User: The target is a bacterial homeodomain-like domain-containing protein: MTATLANPETAPPDKWVDHIAVERILLGRDPVGRPLTPAERAAAFPQLVDAGHTSTEICARLGISGSVYARMKRAYLAERDGETEQ

The starting binder is a nanobody: QVQLQESGGGLVQAGGSLRLSCTASGRVFSLYSMGWFRQAPGKDREFVAAIRWNGGRTDNAGSVKGRFTISRDNAKNTVYLQMNSLKPEDTAVYYCAATLLYRLRSPSQANYWGQGTQVTVSS

Backbone model:
């Protein structure tokens, strides 16, 4: 089943998402023993914004800078607020 | 862990309606975007509809747009799929799915799955 990996990894670590890690960050729980991957940060960020957390708390939880926060927020709000029905 | 249980499937004549329900247990339901996928015999599981965790936005596959409506009730930990104007090609096993991603459009994005409920539309 899923355990038949040919040793060489097929995806870079930046794209890997552990959904348990994302859930823990969203619930305000503490660390997964490693930095979040960029994909994990991207998965958690929209929910933290929608929940009304401050920029300071979001940056602290995700380990991102203020400039990264601003970029991600702009992108998310454009997607959320620019959604049109298809 | 989140456990998802579908209900409401069955046999219906073409042109008829069904409402599917999916009840979640275990985790905080409001953290999840929810969706429905379906799989007909011999085909891949395909996207049907999704609703964001905040309840404000929904997406529908083109083949069901205007006929199916997804909704959610966070107080009951339940997502619904209202299926109107059913066609024989809607016959499939329908699966409820949950994700921590804002948008749910493909099976690989789902973190949790229900066991499925059969919908059969006779002509």
């Amino acid at each position: 089943m899923t355990a038949t990996l040919a040793n060489p990894e097929t995806a870079p670590p930046d794209k890997w998402v552990d959904h348990i890690a994302v859930e823990r960050i969203l619930l305000g729980r503490d660390p997964v023993g490693r930095p979040l991957t960029p994909a994990e940060r991207a998965a958690a960020f929209p929910q933290l914004v929608d929940a009304g957390h401050t920029s300071t708390e979001i940056c602290a939880r995700l380990g991102i800078s203020g400039s990264v926060y601003a970029r991600m927020k702009r992108a998310y709000l454009a997607e959320r607020d620019g959604e049109t029905e298809q | 862990q989140v456990q998802l249980q579908e209900s409401g499937g069955g046999l219906v004549q073409a042109g008829g309606s069904l409402r599917l329900s999916c009840t979640a247990s275990g985790r905080v339901f409001s953290l999840y975007s929810m969706g429905w996928f379906r799989q007909a015999p011999g085909k891949d599981r395909e996207f049907v509809a999704a609703i964001r965790w905040n309840g404000g936005r929904t997406d529908n596959a083109g083949s069901v747009k205007g006929r199916f409506t997804i909704s959610r009730d966070n107080a009951k930990n339940t997502v619904y799929l209202q299926m109107n104007s059913l066609k024989p090609e809607d016959t499939a096993v329908y699966y409820c799915a949950a994700t921590l991603l804002y948008r749910l459009r493909s099976p690989s994005q789902a973190n949790y799955w229900g066991q499925g409920t059969q919908v059969t539309v006779s002509s």

Where do they meet?

Model: Mostly on the target's helices. Numbering each chain sequentially, the binder's CDR1 lies against target E23, L27 and Q47, while CDR2 meets P46, Q47, D50, E83 and E85. CDR3 covers target H19, V22, E23, A43, Y76 and R80. All structures and binding outcomes here are computed, not measured, and reflect how a structure prediction model rates each interface. Each candidate is compared with the parent, the best design so far.

User: The first candidate changes the binder with Y32P and L100M. Y32 hydrogen-bonds to target E23, and L100 packs against H19, V22 and E23. What happens?

Model: It is predicted to bind far more weakly, with no reliable pose. Proline cannot supply tyrosine's hydrogen bond, which may matter, though either change could be responsible.

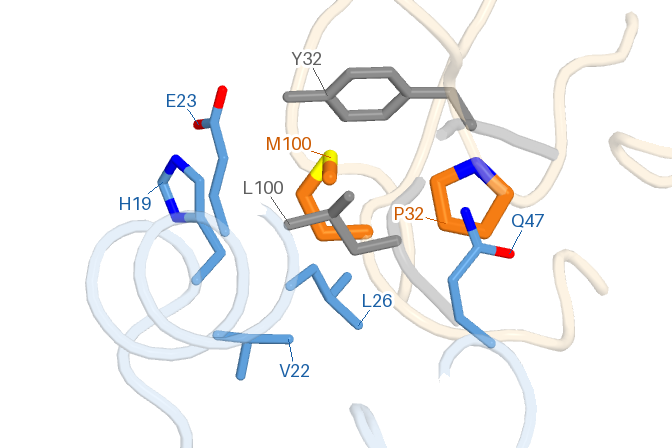
L100M and Y32P are overlaid on the parent's pose near target H19, V22 and E23, with old side chains gray, new ones orange and target residues blue. In every panel, a dashed line is a polar contact in that particular model; the text follows the consensus of the predictions, so the two can differ.

User: What about R27K, S30Y and L31S in CDR1? R27 forms a salt bridge with target E23 and sits near the like-charged R29. S30 grazes Q47, and L31 rests on L27 and Q47.

Model: The calculation disfavors them, and the placement is uncertain. Serine may offer target L27 too little nonpolar surface.

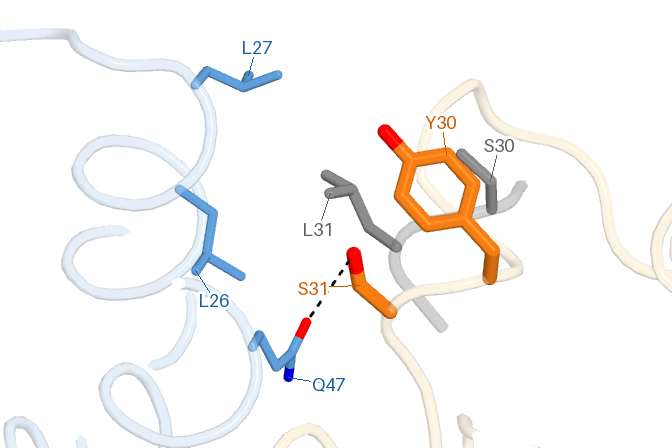
L31S and S30Y are shown with target L26, L27 and Q47.

User: And S30T, Y32R and L100F? The old residues brush target Q47, bond to E23 and cover H19, V22 and E23, respectively.

Model: These are predicted to diminish binding sharply, leaving no dependable pose. Arginine could in principle pair with E23, but may not replace a ring, and phenylalanine may crowd the helix.

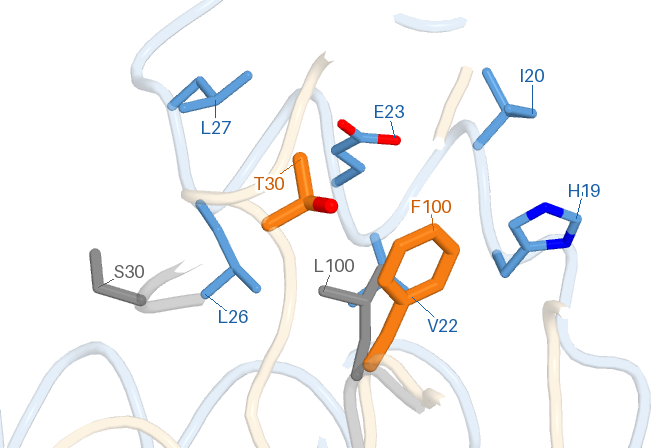
L100F and S30T are overlaid on the parent's pose near target H19, V22, E23 and L27.

User: In CDR2, W53 lies on target P46 and Q47 and hydrogen-bonds to D50. R57 packs against E83 and forms salt bridges with E83 and E85. How do W53A and R57H fare?

Model: They are predicted to weaken binding. The pose is unresolved, but losing a large ring and a dependable positive charge could explain it.

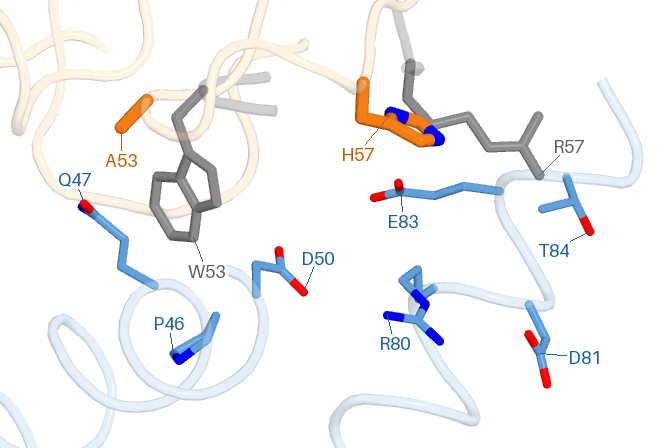
W53A and R57H appear with target P46, Q47, D50 and E83.

User: Next come W53T, T58Q and Y102L. W53 meets target P46, Q47 and D50, T58 has no lasting contact, and Y102 lies against Y76 and R80.

Model: This candidate is disfavored by the calculation and has no trustworthy pose. Two aromatic residues give way to smaller ones, probably covering less of the target.

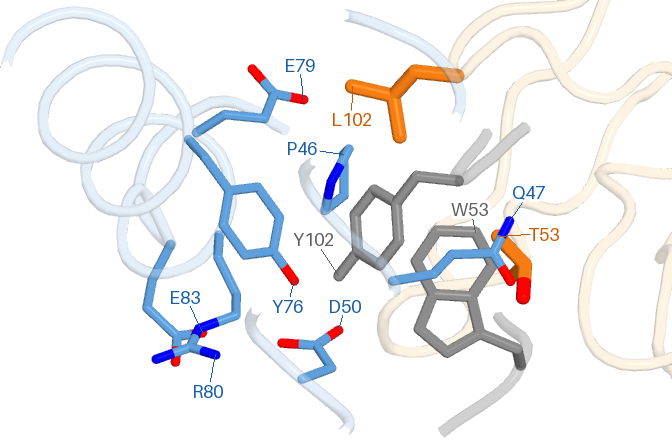
Y102L and W53T are shown near target P46, Q47, Y76 and R80.

User: What of R52T and R103K? R52 makes a salt bridge with target E83, and R103 only skims E79.

Model: Predicted binding is essentially unchanged, so the parent stays. T52 has no steady contact and binder R57 loses E83, while K103 packs against target E79 and forms a salt bridge with it. The gains and losses may cancel.

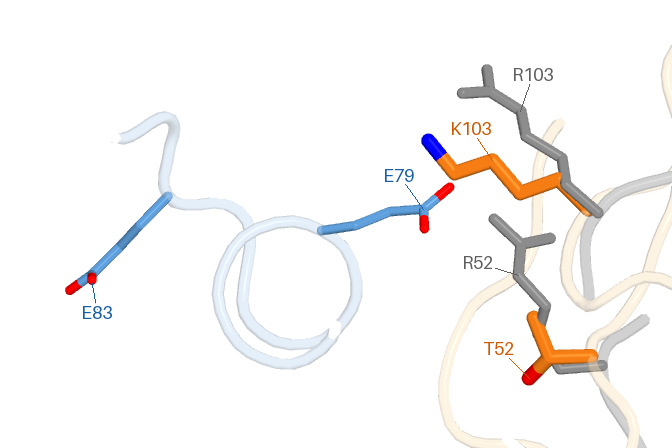
R103K and R52T appear beside target E79 and E83.

User: Consider L31P, R57K and Y102L. L31 touches target L27 and Q47, R57 pairs with E83 and E85, and Y102 meets Y76 and R80.

Model: The trio is predicted to bind more weakly, without a clear pose. Lysine keeps the charge, so a distorted CDR1 or the missing ring at 102 seems a likelier cause.

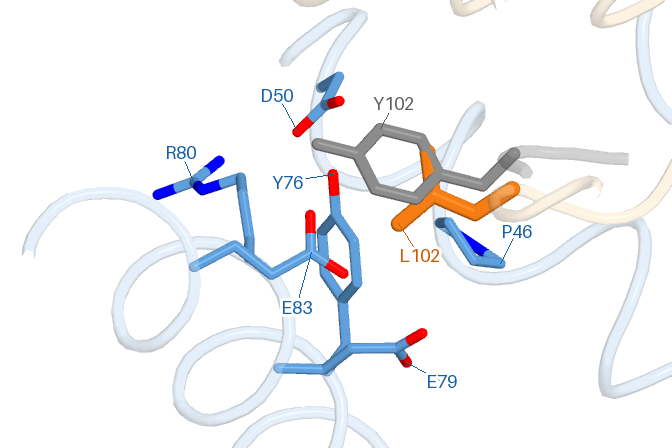
Y102L is shown with target P46, Y76 and R80.

User: How about N54R, L100K and Y112A? N54 hydrogen-bonds to target D50, L100 covers H19, V22 and E23, and Y112 leans on H19.

Model: The calculation strongly disfavors this set and cannot place it confidently. Despite the nearby acids, lysine may be costly to bury against target V22.

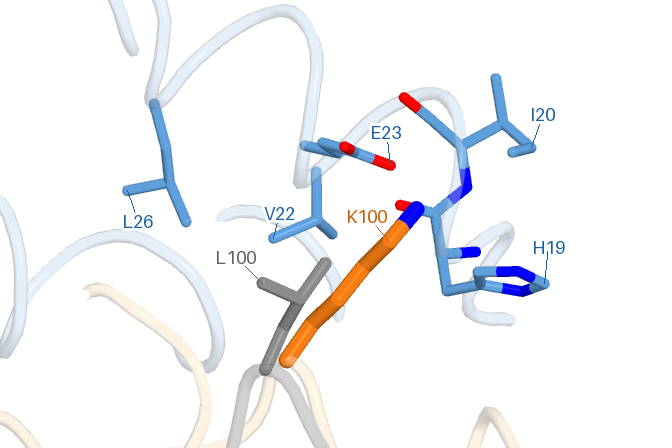
L100K is overlaid on the parent's pose near target H19, V22 and E23.

User: Suppose L31P comes with Y102F, replacing the residues on target L27 and Q47 and on Y76 and R80?

Model: That is predicted to diminish binding, and the pose is doubtful. The ring at 102 survives, so the proline or the lost hydroxyl could be the cause.

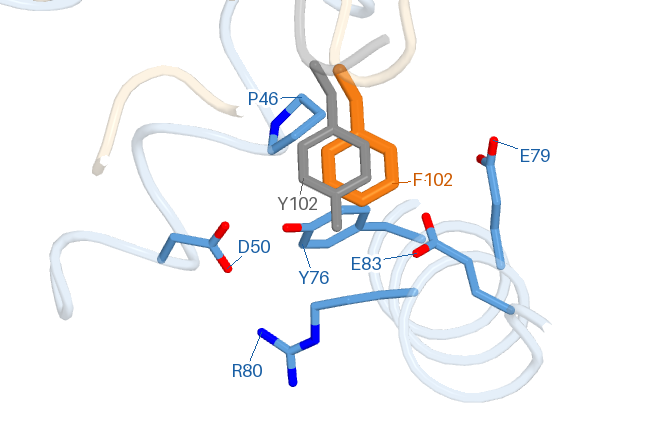
Y102F appears near target Y76, E79 and R80.

User: And L31P with Y112H, where L31 rests on target L27 and Q47, and Y112 on H19?

Model: Again the candidate is predicted to bind more weakly, with no settled pose. Every candidate with P31 loses ground, suggesting that proline strains this loop, though it is never tested alone.

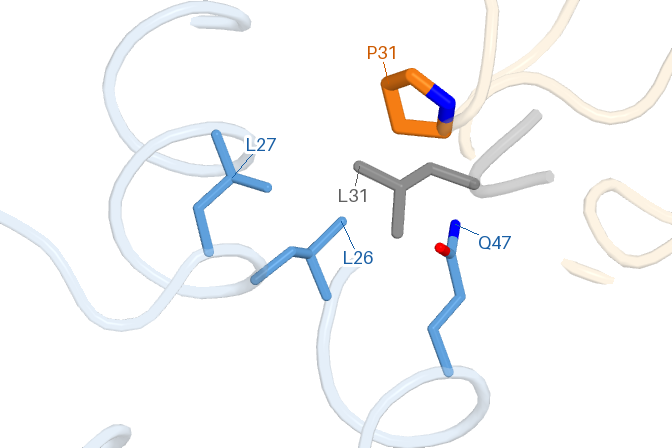
L31P is shown with target L26, L27 and Q47.

User: What about S30P and L31F? S30 hardly reaches target Q47, while L31 packs against L27 and Q47.

Model: The calculation sees little difference. P30 makes no steady contact, and F31 lies on target L26 and L27 with a backbone hydrogen bond to Q47. Binder V28 and Y112 gain contacts with E23, but L101 leaves A43. The leucine patch seems to accept another hydrophobic residue.

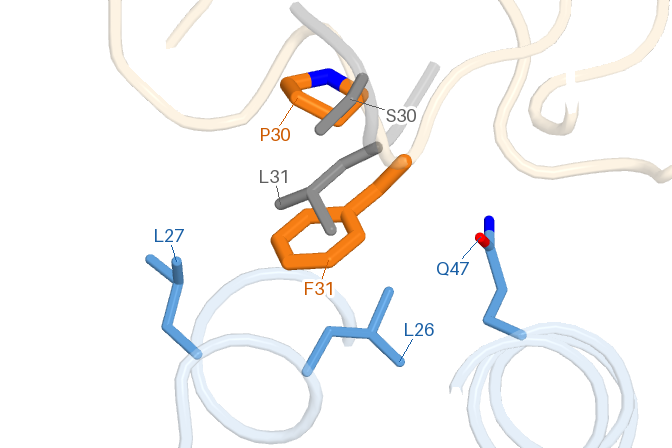
L31F and S30P appear with target L26, L27 and Q47.

User: Now take S30E, L31F and Y112V. The old residues graze target Q47, cover L27 and Q47, and rest on H19, respectively.

Model: Predicted binding stays about level, and the starting design remains the parent. F31 touches target E23, L26 and L27 and bonds to Q47 through its backbone, while E30 and V112 have no steady contacts. Binder V28 gains packing on E23, and R57 loses its packing on E83. Neither S30 nor Y112 appears essential here.

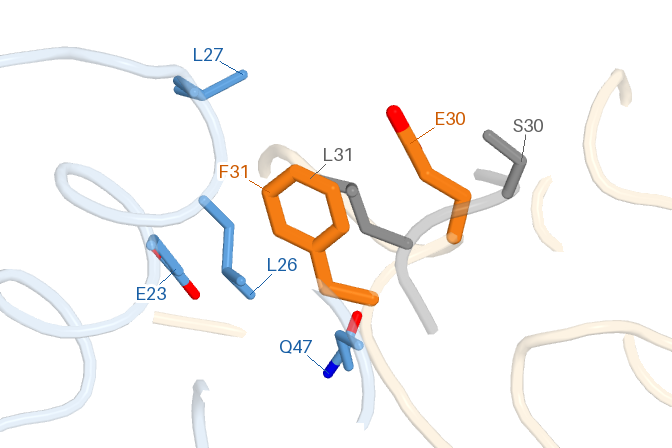
L31F and S30E are shown near target E23, L26, L27 and Q47.

User: What do W53Y and Y102W do? W53 meets target P46, Q47 and D50, and Y102 lies on Y76 and R80.

Model: They are predicted to boost binding greatly, and both carry into the new parent. Y53 packs against and hydrogen-bonds to target Q47 and D50, using Q47's backbone. W102 spreads across P46, Y76, E79, R80 and E83. Binder L31 trades packing on Q47 for L26, and R103 settles against E83. The broader ring at 102 plausibly fills the space between helices, though the two changes share the credit.

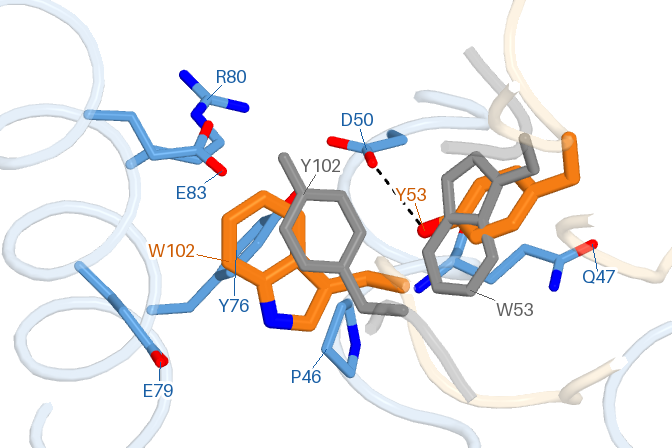
Y102W and W53Y appear with target P46, Q47, D50, Y76, E79 and R80.

User: On this parent, L31 covers target L26 and L27, its backbone bonded to Q47, and N54 just brushes D50. What about L31N and N54G?

Model: The pair is predicted to weaken binding greatly. N31 keeps L26 and the backbone bond and adds a hydrogen bond to Q47, but loses L27. G54 has no steady contact, and binder R57, W102 and R103 lose contacts with target E83. A polar bond may be poor compensation for hydrophobic packing.

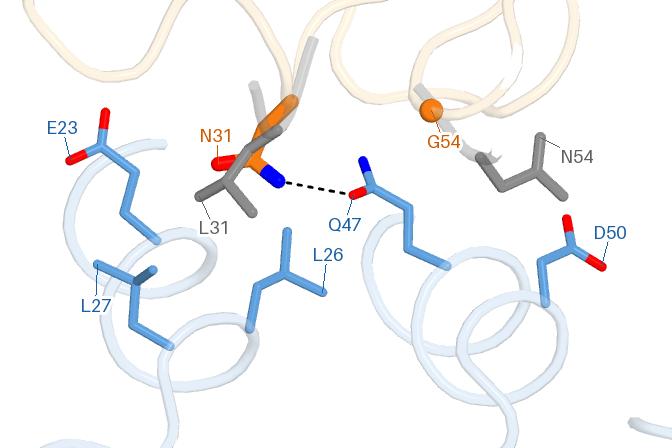
L31N and N54G are shown with target L26, L27, Q47 and D50.

User: And L31V with L100P? L31 sits on target L26 and L27, and L100 on H19, V22 and E23.

Model: They are heavily disfavored by the calculation, with no credible pose. Valine remains hydrophobic, whereas proline restricts the backbone and may reshape CDR3.

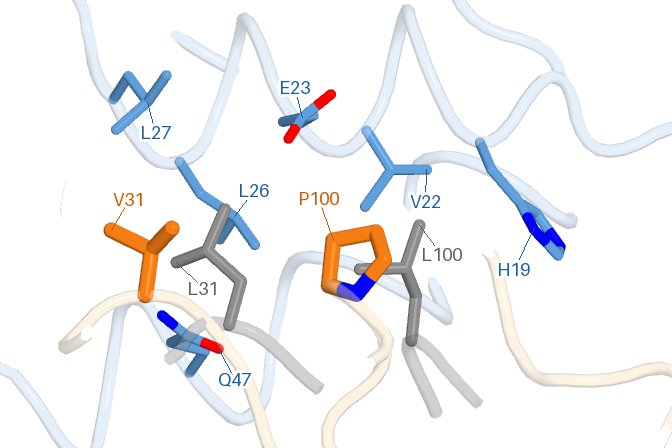
L100P and L31V appear near target H19, V22, L26 and L27.

User: How do R27F, L31Q and Y112D fare? R27 is near target R29, L31 covers L26 and L27, and Y112 now only grazes H19.

Model: This candidate is predicted to bind much more weakly and cannot be placed reliably. Any relief of charge repulsion may be outweighed by putting polar glutamine on the leucines or aspartate near target E23.

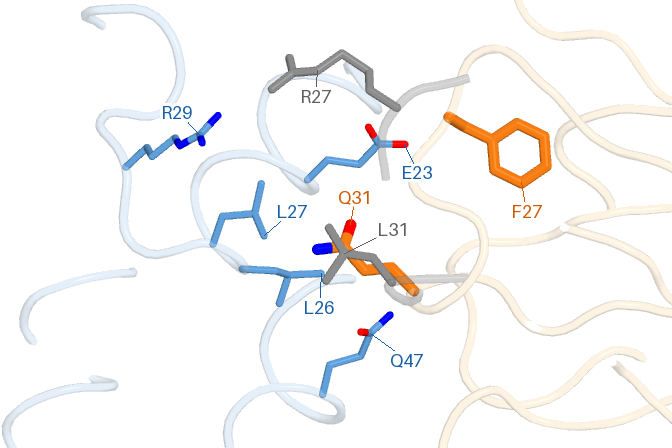
L31Q and R27F are shown with target E23, L26, L27 and R29.

User: What about Y53N and R105N? Y53 packs against and bonds to target Q47 and D50, and R105 forms a salt bridge with E83.

Model: The changes are predicted to diminish binding severely, leaving the pose undetermined. Asparagine can hydrogen-bond, but supplies neither the ring nor the charge, and either loss might matter.

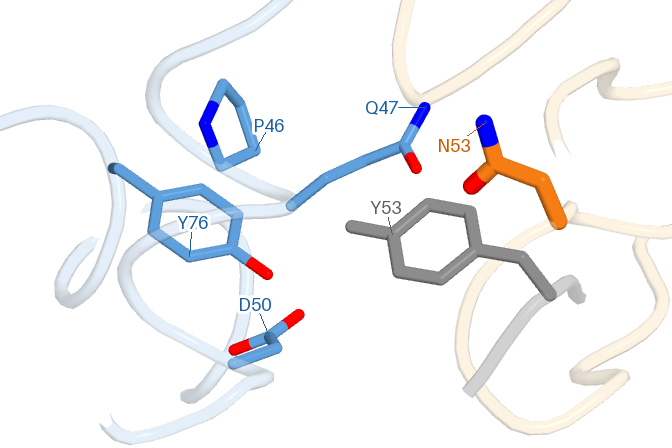
Y53N appears with target P46, Q47 and D50.

User: Consider L31V, Y53W and L100I. L31 covers target L26 and L27, Y53 bonds to Q47 and D50, and L100 meets H19, V22 and E23.

Model: These are predicted to strengthen binding, and all enter the new parent. The pose shifts. V31 keeps leucine's contacts, I100 adds target L26, and W53 packs on Q47, D50 and A51 without tyrosine's hydrogen bonds. Binder Y112 gains packing on H19, while W102 leaves E83 and N111 loses a hydrogen bond to H19. The beta-branched residues may fit the helix more snugly, but no change is isolated. V31's success here does point to proline in the earlier L31V and L100P pair.

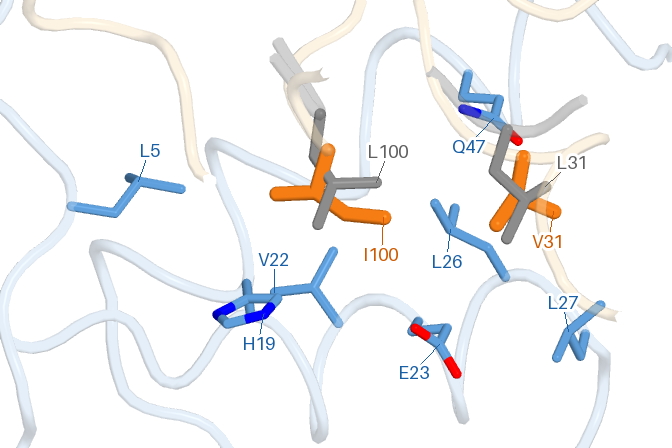
L100I and L31V are shown with target H19, V22, E23, L26 and L27.

User: And Y32S with N111L? Both old residues pack against target H19, and Y32 also packs against and hydrogen-bonds to E23.

Model: The calculation strongly disfavors them and finds no convincing pose. Serine keeps a hydroxyl but probably lacks tyrosine's reach and surface.

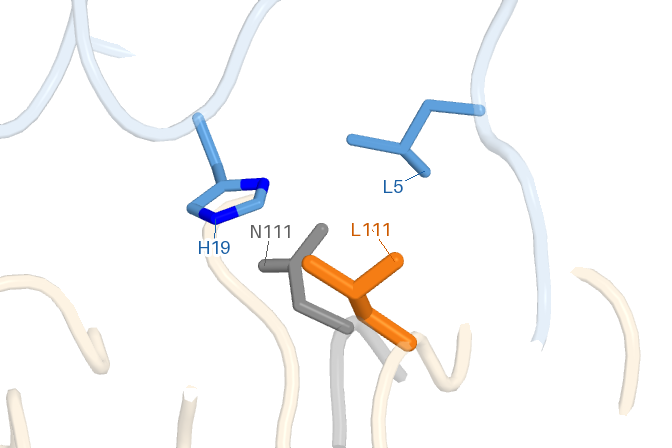
N111L appears beside target L5 and H19.

User: Which design comes out best overall?

Model: The current parent, which differs from the start by L31V, L100I and Y102W. It is predicted to bind far more tightly than the start, with moderate confidence in the modelled interface. Its sequence is: QVQLQESGGGLVQAGGSLRLSCTASGRVFSVYSMGWFRQAPGKDREFVAAIRWNGGRTDNAGSVKGRFTISRDNAKNTVYLQMNSLKPEDTAVYYCAATILWRLRSPSQANYWGQGTQVTVSS

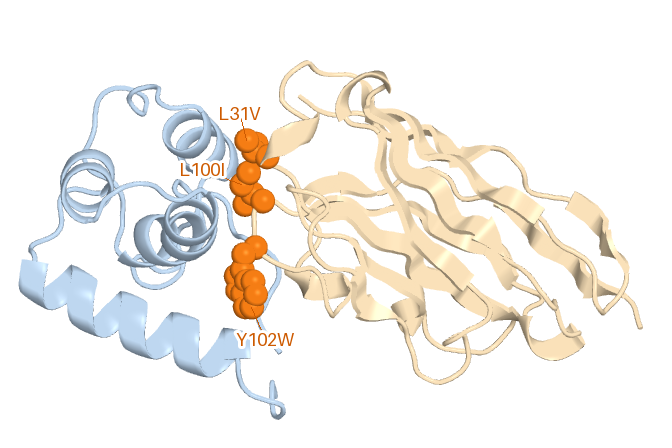
The final complex shows the target in pale blue, the binder in pale orange and the changed side chains as orange spheres.

User: So what does this target want from a binder?

Model: The predictions favor hydrophobic side chains along one target helix: valine at binder position 31, with leucine or phenylalanine also tolerated, on L26 and L27, and isoleucine or leucine at 100 on H19, V22 and E23. They favor rings too: tyrosine at 32 bonding to target E23, tryptophan or tyrosine at 53 on Q47 and D50, and tryptophan at 102 across P46, Y76, E79 and R80. Around this core, binder V28 meets target L27, L101 meets A43, N111 and Y112 flank H19, and R103 pairs with E79.

The calculation disfavors candidates with proline or polar residues at 31, methionine, phenylalanine, lysine or proline at 100, or no aromatic ring at 32, 53 or 102. Since changes always come in groups, these preferences are inferences from recurring patterns.